The target is a protein annotated as part of a plasmid stabilization system, and the sequence here may be just one domain of it. The binding site runs from a strand near the N-terminus, through a short loop, onto neighbouring helices.

Target sequence: MIKYQIVADPRVANDLKEARDFLTSRRKGYGSKFLKEYKALLKTLQSNPEFQLRYKNIHCLPLKTFRYMVHFTVDIPNKTVHIYAVLSTHQNPNKHWL

The starting design is a helical minibinder of 83 residues: MMTKEEVVELYRRKFEAGVREIKESGKYSAENLYHAYGNAALATFMELMEAGLFEFTKEADREVNRGAKRIYEKALREYEASQ

This is the structural model for those sequences.
């Protein structure tokens, strides 16, 4: 099994803090659940980042429960995933996860 | 509860460890210094959140971020001077 290294842009710490603070303000426990989901998504990226690629240097994956996307690129030769942002999605037609 | 200065020092230790690793692995570059910065910033945040050790008011967060950025910028200048 090939394990990729994760590299995070400096802004990602702030993105996560803002999301955690916002979600905690919405419901108790949501901030910590968000961070757990982020950590689980990172494990997926470390194991199988190539299946997440489409054609581009810029890719994103959604969290399971929360309407946030983790934006990343993959450097296959160096076995590195670069996470450059964690951003909320826009409103969309599936309102049950709003 | 950690002070802003202690948080910046935690970041510095993680960042300097990352810089040592890229130097020792022969990967010393501006790009990898930027990656070391981002990784140290994220690792510091995650550790503090898991331990409940720092309250992130906007003012405190700004001061911590400024300190972390300054440490990175000094390292970048040293790298550039060594080229």
């Amino acid at each position: 099994m090939i394990k990729y290294q994760i590299v995070a842009d400096p802004r990602v710490a702030n993105d996560l803090k803002e999301a955690r603070d916002f979600l905690t303000s919405r419901r108790k426990g949501y901030g910590s659940k968000f961070l757990k989901e982020y950590k689980a998504l990172l494990k997926t990226l470390q194991s199988n980042p190539e299946f997440q690629l489409r054609y581009k240097n810029i890719h994103c994956l959604p969290l399971k429960t929360f309407r946030y996307m983790v934006h990343f690129t993959v450097d296959i030769p160096n076995k590195t995933v670069h996470i450059y942002a964690v951003l909320s999605t826009h409103q969309n037609p599936n309102k049950h996860w709003l | 509860m950690m002070t802003k200065e202690e948080v910046v020092e935690l970041y510095r230790r993680k960042f300097e460890a990352g810089v040592r690793e890229i130097k020792e692995s022969g990967k010393y570059s501006a790009e990898n210094l930027y990656h070391a910065y981002g990784n140290a910033a994220l690792a510091t945040f995650m550790e503090l959140m898991e331990a409940g050790l720092f309250e992130f008011t906007k003012e405190a967060d700004r001061e911590v971020n400024r300190g972390a950025k300054r440490i990175y910028e000094k390292a970048l200048r040293e790298y550039e001077a060594s080229q």

All structures and binding effects below, however plausible, are computed rather than measured. Each variant makes one or two swaps in the working design, the best binder so far, and is judged against it. Only improvements are carried forward.

## Variant 1: Y34L + M49K

If you try Y34L + M49K in the binder's second helix, what do you anticipate for binding?

Prediction: A decline.

Binder Tyr34 lies against target Asp9 and Pro10 and hydrogen-bonds to Asp9, which leucine's side chain cannot do. Binder Met49 rests on target Arg20, where lysine could be repelled. The variant has no reliable modelled placement, and either swap may be responsible.

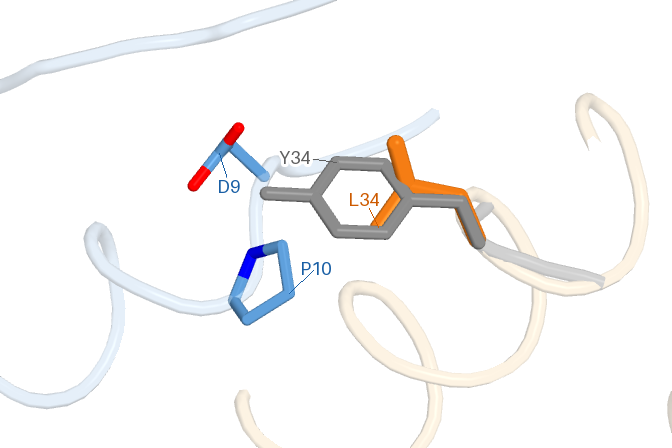
Y34L is overlaid on the earlier design's pose by target Asp9 and Pro10, with the old side chain gray, the new orange and target residues blue. Each close-up shows one of several predicted models, with close polar atoms joined by dashes; some don't hold up in repeat predictions, and the text doesn't count them.

## Variant 2: N39L

Is N39L, also in helix 2, tolerated without loss of affinity?

Prediction: No, much affinity is lost.

Binder Asn39 hydrogen-bonds to the target backbone at Ile6 and Ala8. Leucine is similar in size but cannot satisfy those polar groups, which may be why no convincing complex emerges.

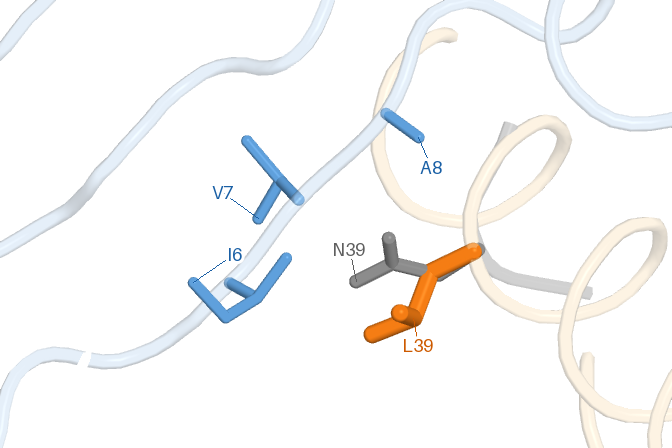
N39L is shown beside target Ile6, Val7 and Ala8.

## Variant 3: D61Q

Is D61Q, in helix 3, an improvement over the working design?

Prediction: No, it is on par.

Aspartate and glutamine both lean on target Lys17, so a negative charge here seems to contribute little. The binder keeps Asp61.

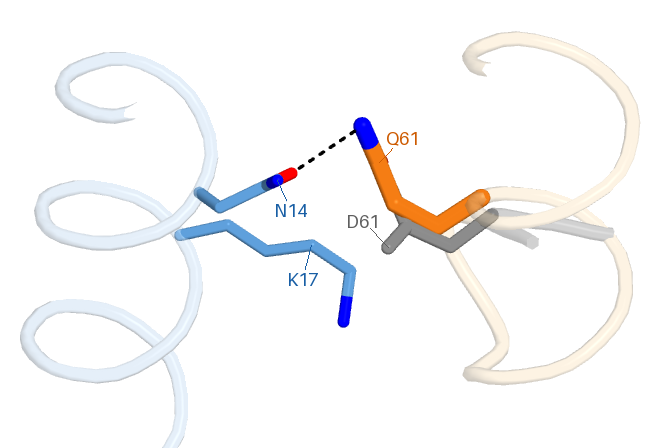
D61Q appears with target Asn14 and Lys17.

## Variant 4: G38P

How does affinity change with G38P in helix 2?

Prediction: It falls steeply.

Binder Gly38 only grazes target Ala8, Asp9 and Pro10, yet with proline the binder cannot be placed reliably. Proline adds bulk and lacks the backbone NH a helix uses, so crowding and distortion are both plausible.

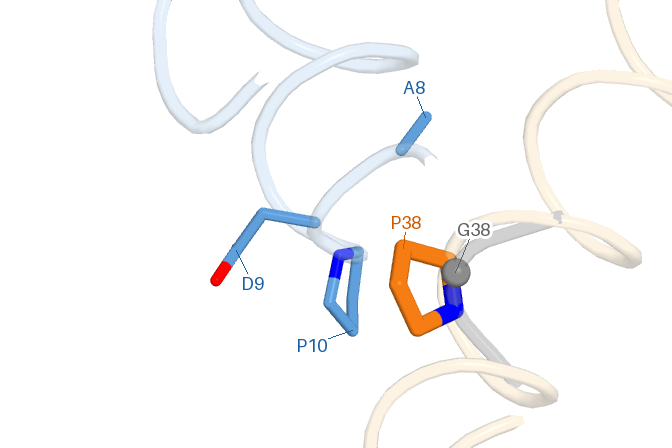
G38P is overlaid on the earlier design's pose by target Ala8, Asp9 and Pro10.

## Variant 5: E50N

Does E50N, in helix 2, reduce affinity for the target?

Prediction: Yes, it does.

Binder Glu50 forms a salt bridge with target Lys39. Asparagine is shorter and neutral, and the variant's position becomes uncertain, suggesting that the charge pair matters.

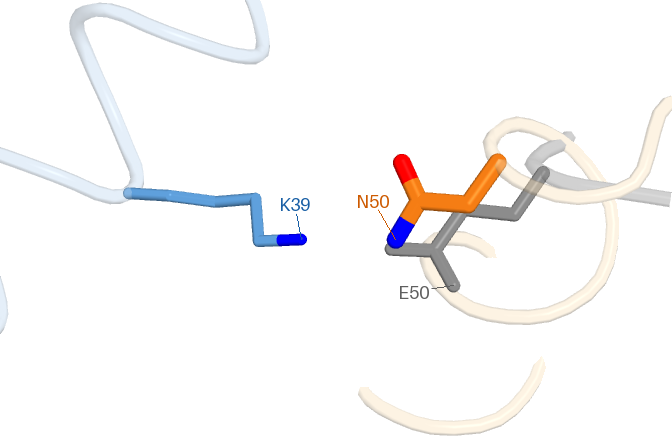
E50N is shown with target Lys39.

## Variant 6: H35F + D61S

What would you expect for binding from H35F + D61S?

Prediction: An improvement.

In helix 2, binder His35 contacts target Val7, while phenylalanine reaches both Val7 and His82. Binder Ser61 still meets target Lys17, and binder Asn39 loses its bond to target Ile6. A more hydrophobic ring may suit these strands, but neither swap is tested alone. Both enter the working design.

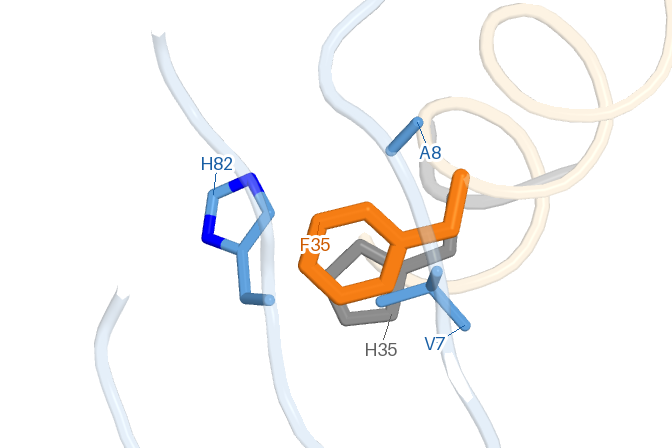
H35F appears with target Val7, Ala8 and His82.

## Variant 7: N65Q

Can helix 3 take N65Q without losing affinity?

Prediction: No, affinity drops.

Binder Asn65 hydrogen-bonds to target Asn14, which glutamine merely brushes. The extra methylene probably misplaces the amide, and regaining the bond from binder Asn39 to target Ile6 does not compensate.

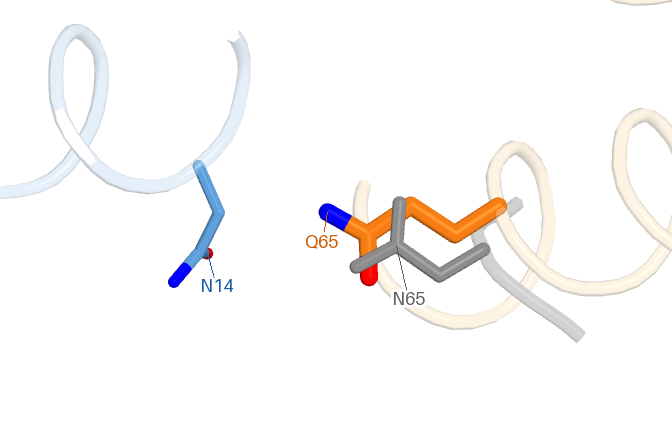
N65Q is shown beside target Asn14.

## Variant 8: N39M

Does N39M improve on the working design?

Prediction: No, it is a long step backward.

Binder Asn39 now touches target Val7 and bonds to the backbone of Ala8. Methionine, like leucine, yields no dependable complex. Both results point to a need for side-chain hydrogen bonding along this strand.

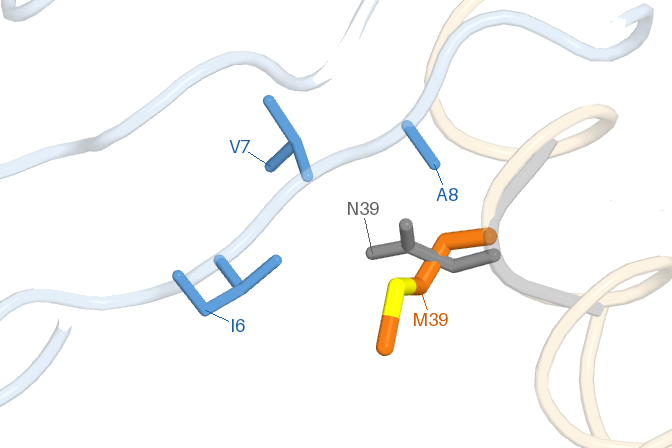
N39M appears with target Ile6, Val7 and Ala8.

## Variant 9: G38H

What happens to affinity with G38H?

Prediction: It falls sharply.

Glycine skims target Ala8, Asp9 and Pro10, whereas histidine leaves the binding arrangement unresolved. Histidine does not break helices as proline does, so lack of room is the likelier shared explanation.

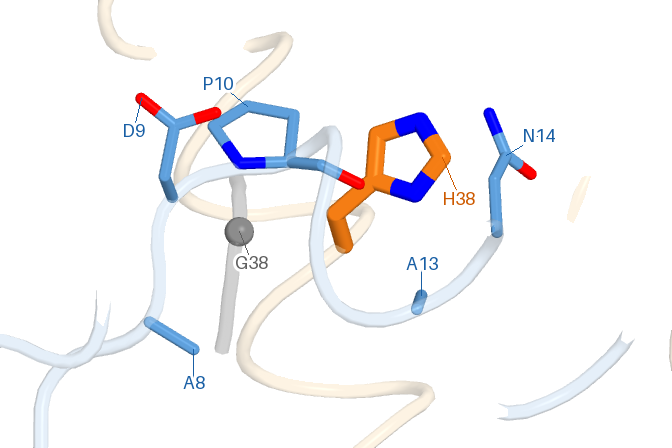
G38H is shown with target Ala8, Asp9, Pro10, Ala13 and Asn14.

## Variant 10: F45E + T57Q

Does F45E + T57Q weaken binding?

Prediction: Yes, greatly.

Binder Phe45, in helix 2, sits against target Leu16 and Lys17, and glutamate keeps only Lys17. In the binder's loop, position 57 loses its faint contact with that lysine, while binder Met49 gains target Leu35. Putting a charge beside a hydrophobic patch is the likelier cost, though the swaps are not separated.

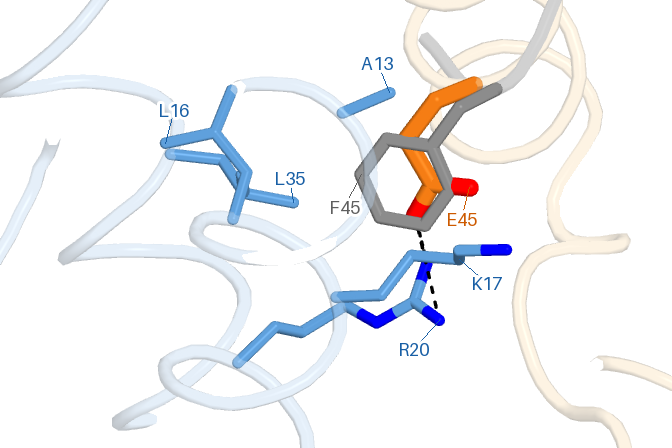
F45E appears among target Ala13, Leu16, Lys17, Arg20 and Leu35.

## Variant 11: Y34N + E50K

If you try Y34N + E50K, how should binding respond?

Prediction: With a large decline.

Asparagine lacks the ring that covers target Asp9 and Pro10, and lysine puts a like charge where glutamate pairs with target Lys39. Both could hurt, but there is no trustworthy structure to inspect.

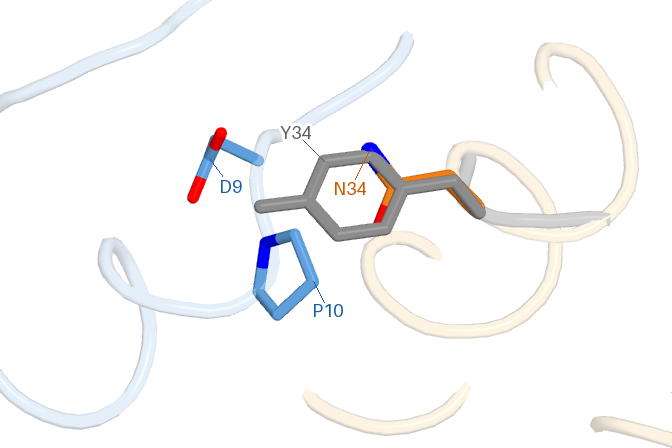
Y34N is overlaid on the earlier design's pose by target Asp9 and Pro10.

## Variant 12: F56R

Is F56R, in the loop after helix 2, tolerated without loss of affinity?

Prediction: No, affinity is lost.

Binder Phe56 lies along target Lys17 and hydrogen-bonds to it through its own backbone. Arginine holds no lasting contact, perhaps because the positive charges repel. Binder Met46 also parts from target Leu35.

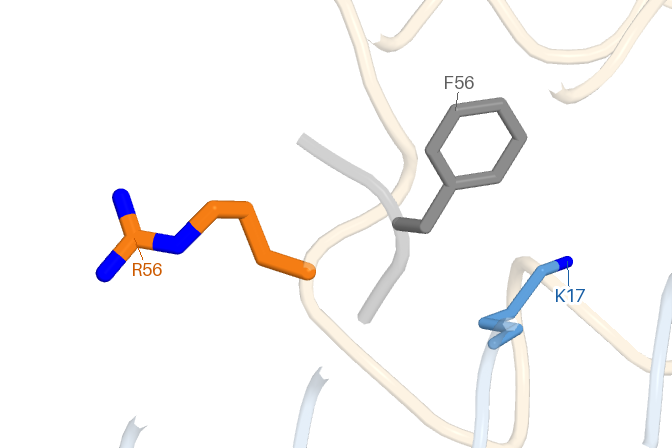
F56R is shown with target Lys17.

## Variant 13: G38S + M49F

Is G38S + M49F an advance on the working design?

Prediction: No, it is a major setback.

The swaps add bulk at binder Gly38, by the target loop, and Met49, by target Arg20, and no credible placement results. Even serine may be too large at position 38, but the phenylalanine could also be responsible.

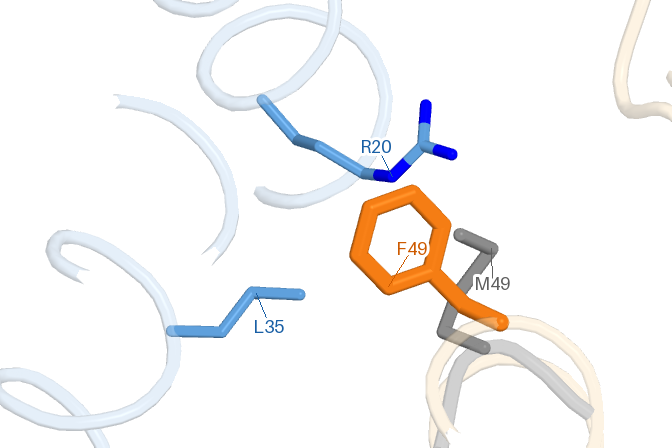
M49F is overlaid on the earlier design's pose by target Arg20 and Leu35.

## Variant 14: L42A

How would you describe the change in affinity from L42A in helix 2?

Prediction: A steep fall.

Binder Leu42 nestles among target Val12, Ala13 and Leu16, while alanine scarcely reaches Ala13, probably leaving a hydrophobic hollow unfilled. Binder Met46 shifts from target Lys39 to Leu16, and binder Met49 picks up target Leu35, without making up the loss.

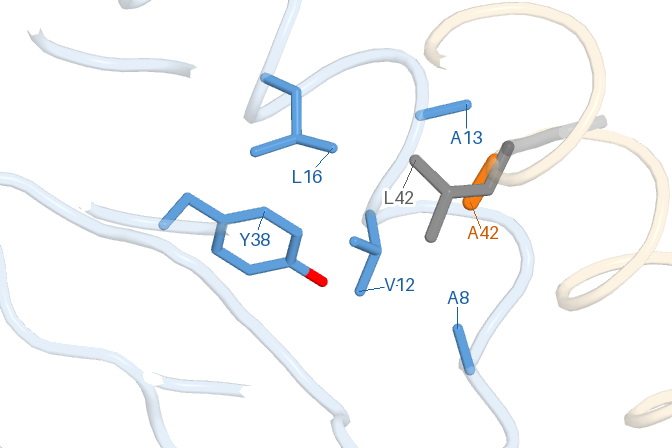
L42A appears among target Ala8, Val12, Ala13, Leu16 and Tyr38.

## Variant 15: F35H + M46F

Does F35H + M46F lower affinity?

Prediction: Yes, it lowers it.

Returning to histidine keeps target Val7 but gives up His82. At position 46 in helix 2, phenylalanine adds target Leu16 and Tyr38 to methionine's Leu35 and Lys39. The reversal may outweigh that wider contact, or the larger ring may fit poorly.

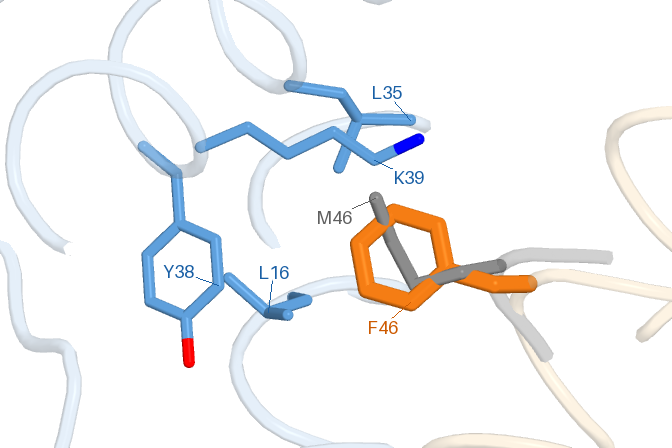
M46F is shown with target Leu16, Leu35, Tyr38 and Lys39.

## Variant 16: Y37W

What do you anticipate for binding from Y37W in helix 2?

Prediction: An improvement.

Both rings rest on target Pro10, and binder Leu42 now also reaches target Tyr38. Proline stacks well against aromatic faces, so the broader indole may cover it better. Trp37 joins the working design.

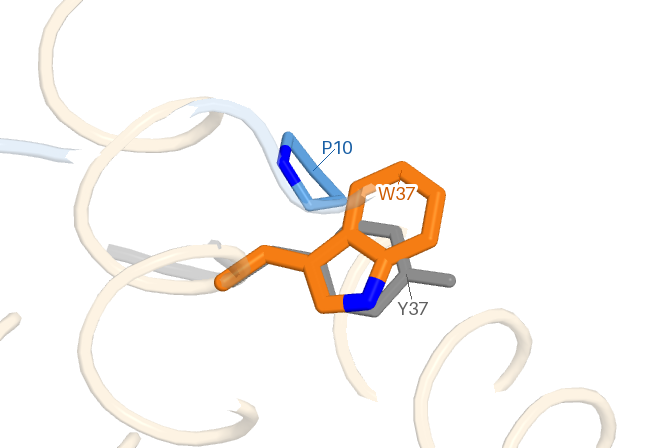
Y37W appears beside target Pro10.

## Variant 17: K27M

Is K27M, in the loop before helix 2, tolerated?

Prediction: Yes, with affinity about unchanged.

A glancing contact with target Gln5 gives way to one with Asn78, suggesting a peripheral position. Binder Ser61 regains target Lys17, while binder Leu42 loses target Leu16 and Tyr38. The binder keeps Lys27.

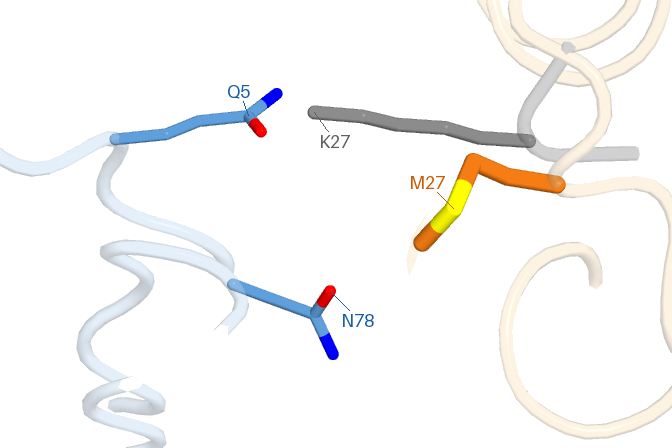
K27M is shown with target Gln5 and Asn78.

## Variant 18: A41S

Does A41S, in helix 2, bind better than the working design?

Prediction: No, about the same.

Both small side chains only skim target Ala13. Binder Met49 gains target Leu35 and binder Ser61 gains target Lys17, with no evident benefit. The binder keeps Ala41.

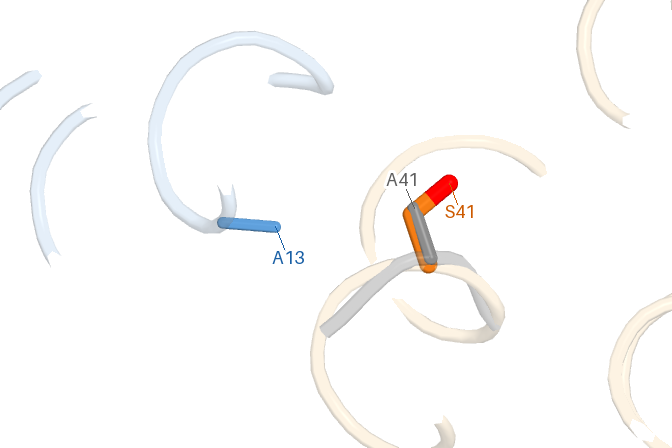
A41S appears beside target Ala13.

## Variant 19: M49E

How does affinity respond to M49E?

Prediction: It rises.

Methionine simply leans on target Arg20, whereas glutamate forms a salt bridge with it and also touches Leu35. Binder Phe45 gains contact with that arginine too. Charge pairing is the likely benefit, and Glu49 is kept.

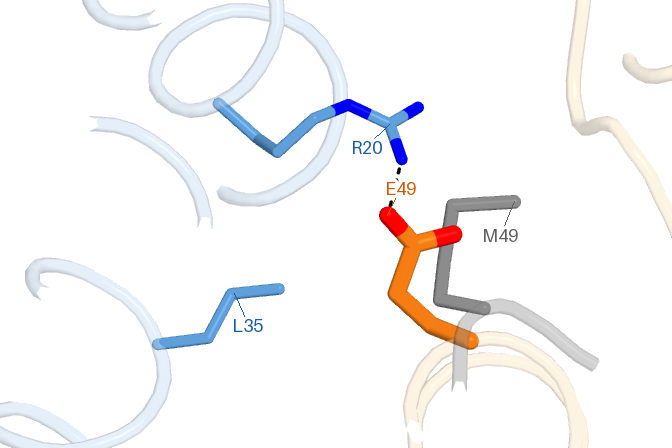
M49E is shown with target Arg20 and Leu35.

## The resulting design

The best design carries H35F + Y37W + M49E + D61S. It is predicted to bind far better than the start, with a confidently modelled interface.

Final sequence: MMTKEEVVELYRRKFEAGVREIKESGKYSAENLYFAWGNAALATFMELEEAGLFEFTKEASREVNRGAKRIYEKALREYEASQ

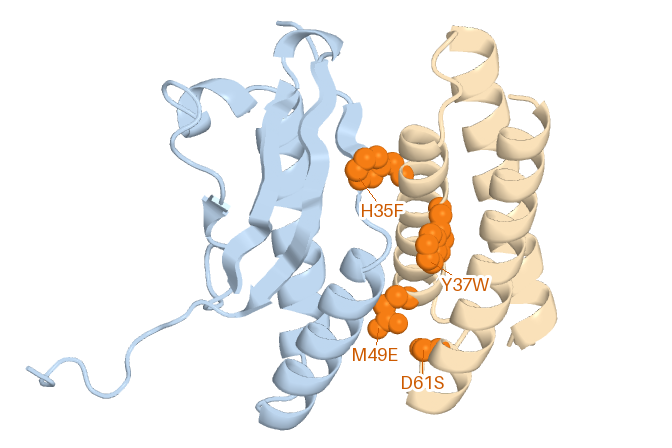
The final complex shows the target in pale blue and the binder in pale orange, with side chains changed from the start as orange spheres.

## What this target wants

The predictions favor an interface carried by the binder's second helix, with a hydrophobic centre. Binder Leu42 fills the space by target Val12, Ala13, Leu16 and Tyr38, and binder Phe45 and Met46 cover target Leu35. They also favor aromatic binder residues around the target's strands and loop: Tyr34 at Asp9, Phe35 at Val7 and His82, and Trp37 at Pro10. Binder Phe56 adds a ring against target Lys17.

The preferred polar partners are asparagines at binder positions 39 and 65, for the target's Ala8 backbone and Asn14, and glutamates at 49 and 50, for target Arg20 and Lys39. Binder positions 27, 41 and 61 appear tolerant of the swaps tried.

The predictions argue against replacing binder Gly38, shrinking Leu42, making Asn39 hydrophobic, lengthening Asn65 or neutralizing Glu50. They also disfavor positive charges facing the target's basic residues and an acid at binder position 45, although apart from F56R that evidence comes from paired swaps.